User: What is the target, and where does this antibody Fv sit on it?

Target: MFMSSKTFTLRRRYFEHGTFGELVDNSGNRLAVTVECPWLNNQPGKSCIPEGTYTLAPHNSPSKGICLAISGPSLGVTVNGPSLRTHCLIHVANKASELEGCIAPGERFGVVSNEWAVLNSRNTLDKVLAAVGLEATLVVRGQ

Starting design: VH: QVQLVQSGAEVKKPGASVKVSCKAFGYTFTNYVIHWVRQAPGQGLEWVGWIITLNGITNYAQKFQGRVTMTRDTSISTAYMELSRLRSDDTAVYYCARQDEYGGDFIIWGQGTMVTVSS VL: DIQMTQSPSSVSASVGDRVTIACRASESISSELNWYQQRPGKAPQLLIYAASLLASGVPSRFSGSGSGTDFTLTINSLQPEDFATYYCQQIQNYPLTFGGGTKLEIK

Reply: The target is a DUF5675 domain-containing protein from Gammaproteobacteria. The modelled site centres on a strand carrying P58, H59 and N60, a loop from S61 to G65, and I66 on the following strand. All structures and outcomes here are predictions, with no binding measurements behind them. HC and LC mark the antibody's heavy and light chains, numbered sequentially along each chain rather than by an antibody scheme.

User: HC I52 only grazes target H59 and N60. What's the effect of HC I52P on binding?

Reply: Negative, by prediction. The mutant has no reliable pose, so its contacts can't be read. Proline restricts the backbone and may distort CDR-H2. The starting design remains the working design, the one each change is made on and compared with.

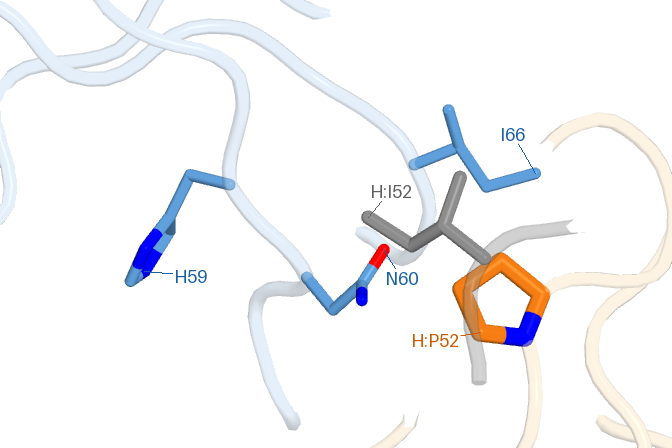
HC I52P is shown with the old side chain gray, the new one orange, and target H59, N60 and I66 blue. Each close-up shows one of several predicted models, with close polar atoms joined by dashes; the text counts only contacts that most of the models share.

User: LC Y94 hydrogen-bonds to target N60, including its backbone, and rests against N60 and P62. What happens to binding with LC Y94S?

Reply: Predicted binding decreases, and the antibody's placement becomes uncertain. Serine keeps a hydroxyl but is probably too short to replace the ring's packing or reach the same partners.

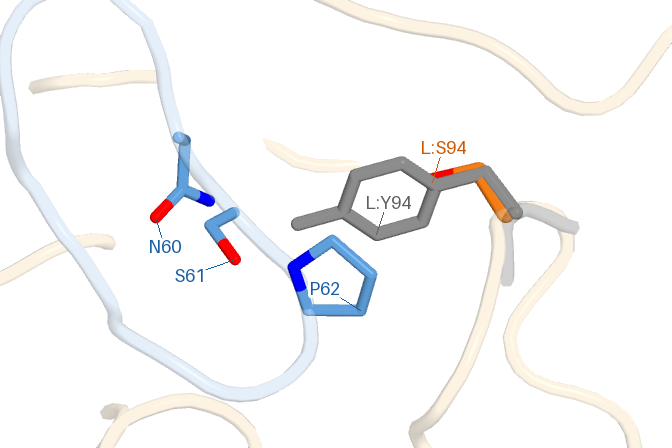
LC Y94S is laid onto the earlier design's pose beside target N60, S61 and P62.

User: HC V33 sits against target N60 and I66. Would HC V33Y help or hurt the interaction?

Reply: It is expected to hurt. No dependable complex emerges, perhaps because tyrosine is too bulky for the space valine occupies.

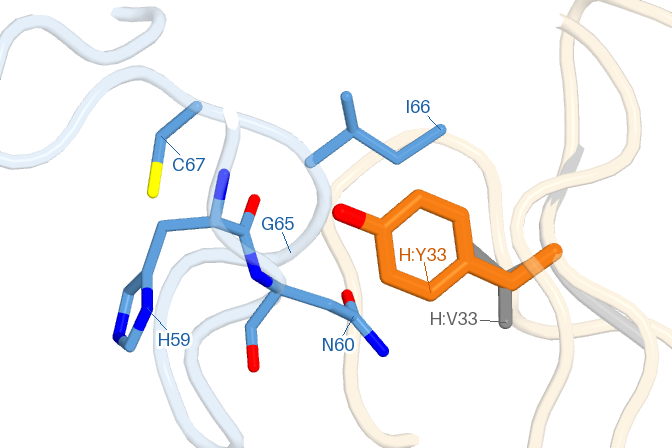
HC V33Y is overlaid on the earlier pose near target N60, G65 and I66.

User: HC Y32 has no consistent contact with the target. How does HC Y32R fare against the working design?

Reply: About equally in the prediction, though its pose is uncertain. This CDR-H1 position may have little contact to lose, and the change is not kept.

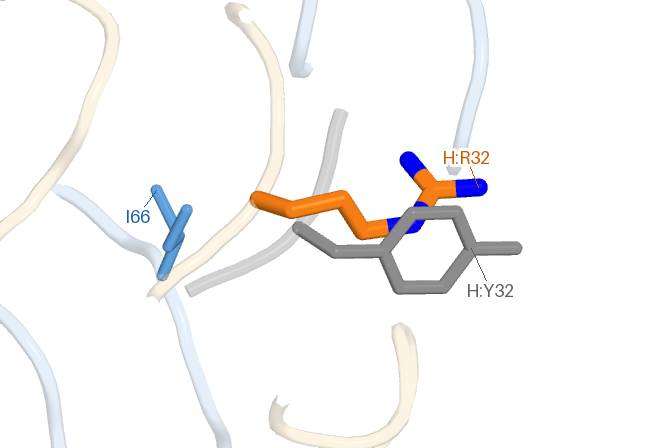
HC Y32R appears with target I66.

User: Does LC Y94N, replacing the ring that lies on target N60 and P62, weaken or strengthen binding?

Reply: It weakens computed binding and leaves no trustworthy pose. Asparagine, like serine, can form hydrogen bonds, so the two results suggest that a small polar group cannot stand in for the ring.

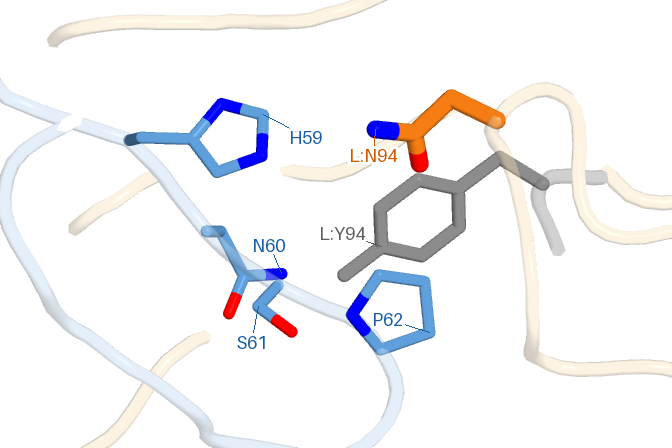
LC Y94N is drawn with target H59, N60, S61 and P62.

User: HC W50 leans on target N60. What's the effect of HC W50Q?

Reply: Negative, as modelled, with the binding arrangement unresolved. Flexible, polar glutamine probably cannot supply the broad, flat surface that tryptophan offers target N60.

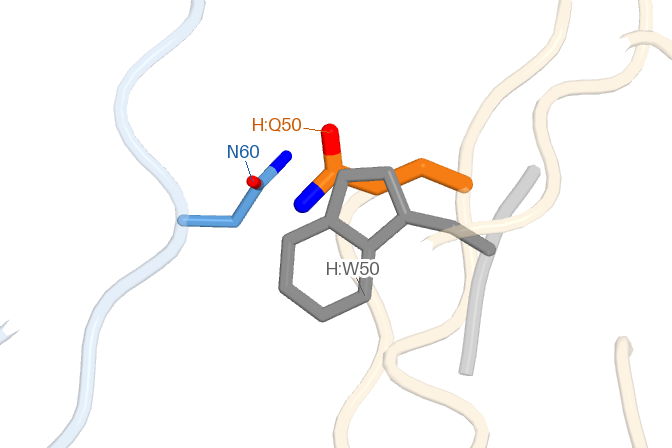
HC W50Q is shown next to target N60.

User: LC L96, in CDR-L3, brushes target P62. If LC L96D goes in, what happens to binding?

Reply: Binding is predicted to decrease, and no clear pose results. Aspartate likely pays a cost for shedding water beside a proline ring that cannot balance its charge.

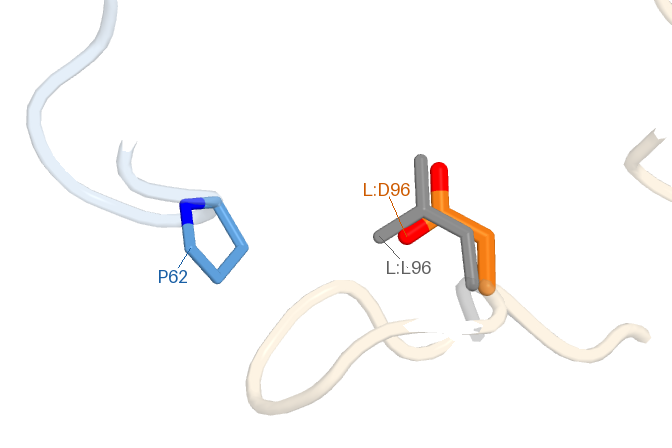
LC L96D is placed on the earlier pose beside target P62.

User: HC G103, in CDR-H3, shares a backbone-to-backbone hydrogen bond with target P62. Would HC G103P help or hurt?

Reply: Hurt, the prediction says, and the mutant cannot be placed with confidence. Target P62 can only accept a backbone hydrogen bond, and a proline in the antibody has no amide hydrogen to donate. That loss, or a stiffer loop, could explain the result.

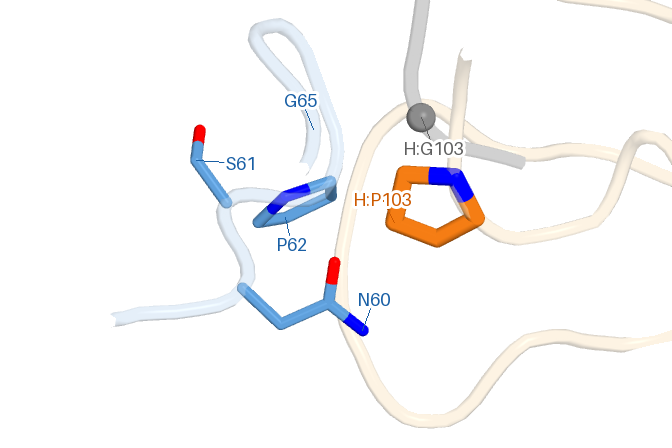
HC G103P appears alongside target N60, S61, P62 and G65.

User: LC Y94 still hydrogen-bonds to target N60 and lies against N60 and P62. Briefly, how does LC Y94W fare against the working design?

Reply: It fares far better in predicted binding and becomes the working design. LC W94 keeps a hydrogen bond to the target N60 backbone and the packing against N60 and P62. The other bond to N60 disappears, as does the packing of HC I57 against target P58. The larger ring probably covers this patch more fully, while its NH can still donate a hydrogen bond.

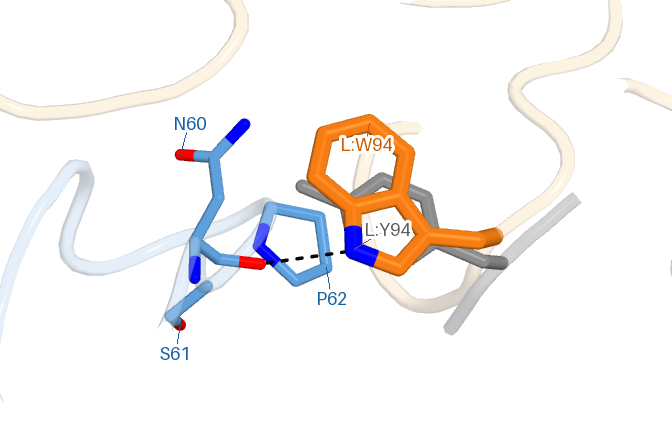
LC Y94W is shown with target N60, S61 and P62.

User: LC E32, in CDR-L1, lightly touches target S63. Does LC E32R weaken or strengthen binding?

Reply: It greatly weakens predicted binding, leaving no credible pose. Arginine is longer and reverses the charge, so it may crowd the loop or repel nearby target K64, although no salt bridge is seen for the glutamate.

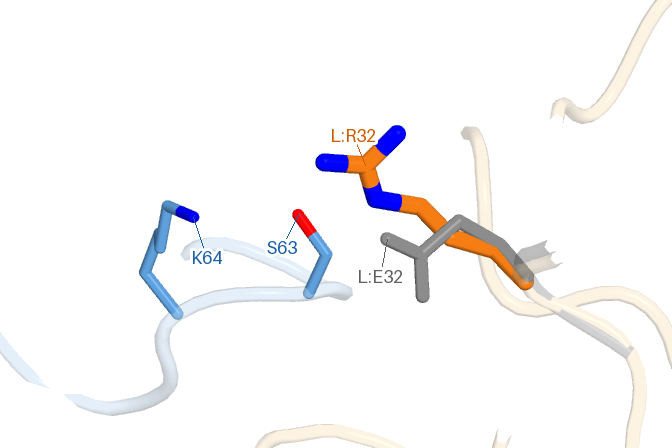
LC E32R is superimposed on the earlier pose near target S63 and K64.

User: HC V33 now just skims target N60. What's the effect of HC V33T?

Reply: Negative, by computation. Threonine makes faint contact with target N60 and I66, and LC I91 gains a backbone-to-backbone hydrogen bond with target S63. Despite that bond, trading a methyl for a hydroxyl seems unfavorable here, so valine stays.

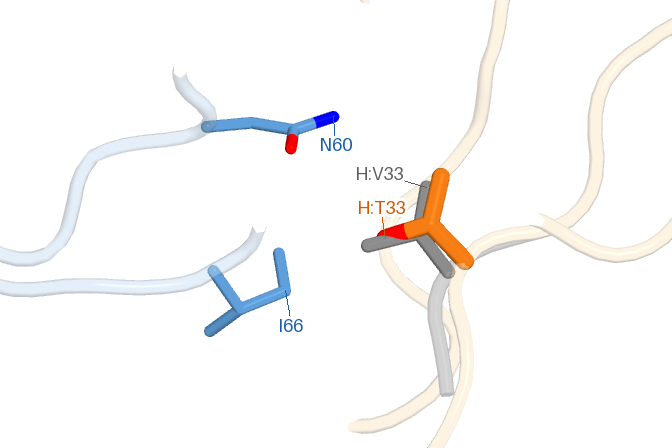
HC V33T is drawn beside target N60 and I66.

User: HC Y102 makes glancing contact with target S63, K64 and G65. What happens to binding with HC Y102G?

Reply: Predicted binding increases, and the change joins LC Y94W in the working design. Glycine lightly touches target P62, S63 and G65, which does not itself explain the gain. Removing a bulky, little-used ring may let CDR-H3 settle more easily against the target loop.

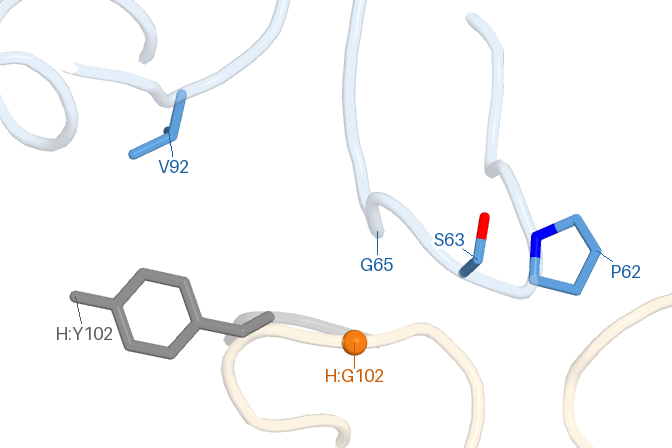
HC Y102G appears with target P62, S63, G65 and V92.

User: LC E32 now rests against target S63. Would LC E32T help or hurt?

Reply: It is predicted to hurt a great deal, with no reliable placement. Threonine is neutral, so repulsion alone cannot account for both mutants at this position. Glutamate's reach, its negative charge, or both probably matter.

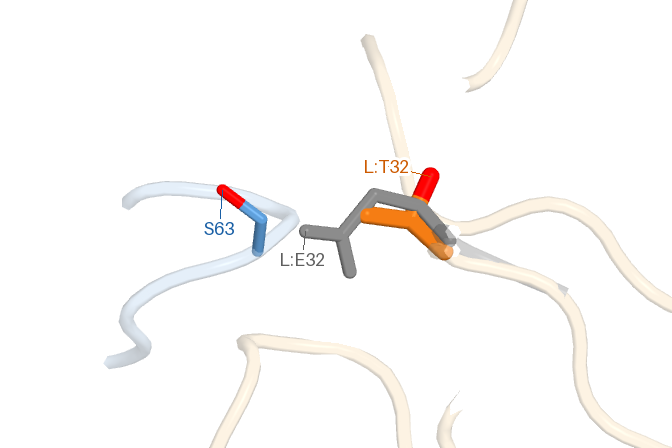
LC E32T is laid over the earlier pose next to target S63.

User: HC I52 now presses on target I66, while LC I91 grazes target P62 and S63. How does a mutant with both HC I52M and LC I91V fare against the working design?

Reply: It fares better in the prediction, and both changes are carried forward. HC M52 lies along target P58, H59 and N60, while LC V91 keeps the same light contacts. The backbone hydrogen bond with target P62 moves from HC G103 to HC G104, and LC E32 loses its packing against target S63. Flexible methionine may follow the strand better than branched isoleucine, but neither change is tested alone, so neither can take the credit.

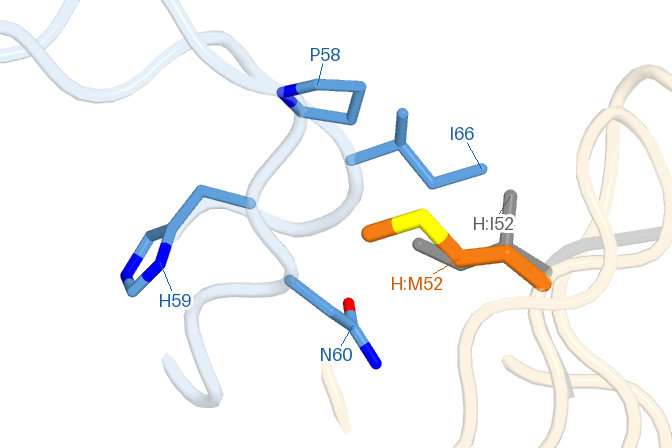
HC I52M is shown with target P58, H59, N60 and I66.

User: In this working design, HC V33 sits against target I66. Does HC V33T weaken or strengthen binding here?

Reply: It weakens modelled binding and is dropped. Threonine only brushes target N60 and I66. Since it is close to valine in size and shape, its polarity is the likely problem beside that nonpolar isoleucine.

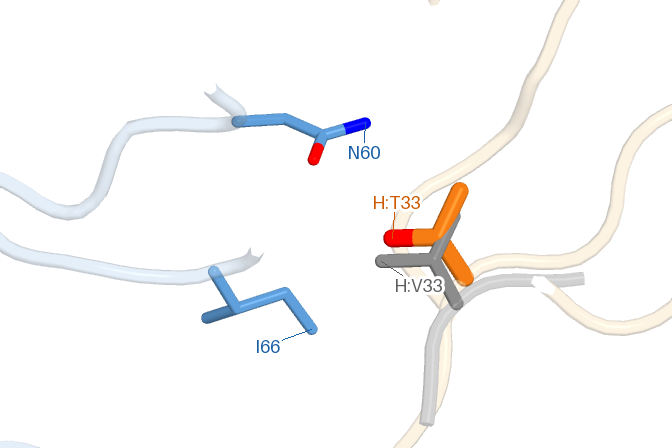
HC V33T is pictured near target N60 and I66.

User: Which design comes out best overall?

Reply: The one carrying HC I52M, HC Y102G, LC I91V and LC Y94W. It is predicted to bind far better than the start, and its interface is modelled with confidence.

Final design: VH: QVQLVQSGAEVKKPGASVKVSCKAFGYTFTNYVIHWVRQAPGQGLEWVGWIMTLNGITNYAQKFQGRVTMTRDTSISTAYMELSRLRSDDTAVYYCARQDEGGGDFIIWGQGTMVTVSS VL: DIQMTQSPSSVSASVGDRVTIACRASESISSELNWYQQRPGKAPQLLIYAASLLASGVPSRFSGSGSGTDFTLTINSLQPEDFATYYCQQVQNWPLTFGGGTKLEIK

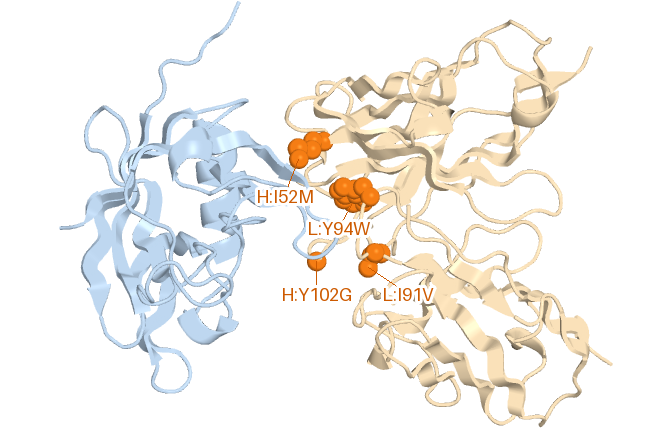
The whole final complex shows the target in pale blue, the binder in pale orange, and side chains that differ from the start as orange spheres.

User: What does this target want from a binder?

Reply: The predictions favor a binder built around target N60 and P62. Large aromatics suit this patch: HC W50 rests on N60, and LC W94 covers both residues while hydrogen-bonding to the N60 backbone. HC Q99 gives target N60 a polar partner. A glycine-rich CDR-H3 is favored beside the target loop, with HC G104 bonding to the backbone of target P62.

Around that centre, the favored contacts are mostly nonpolar. Small HC V33 meets target I66, HC M52 follows target P58 to N60, and HC I57 touches target P58 and L134, with HC N55 also against L134. Methionine at HC 52 is supported only together with LC V91. Glutamate is strongly preferred over arginine or threonine at LC 32, though its contacts don't fully explain why.

The predictions argue against proline at HC 52 or 103, small polar residues at LC 94, glutamine at HC 50, aspartate at LC 96, and either a bulky ring or a hydroxyl at HC 33.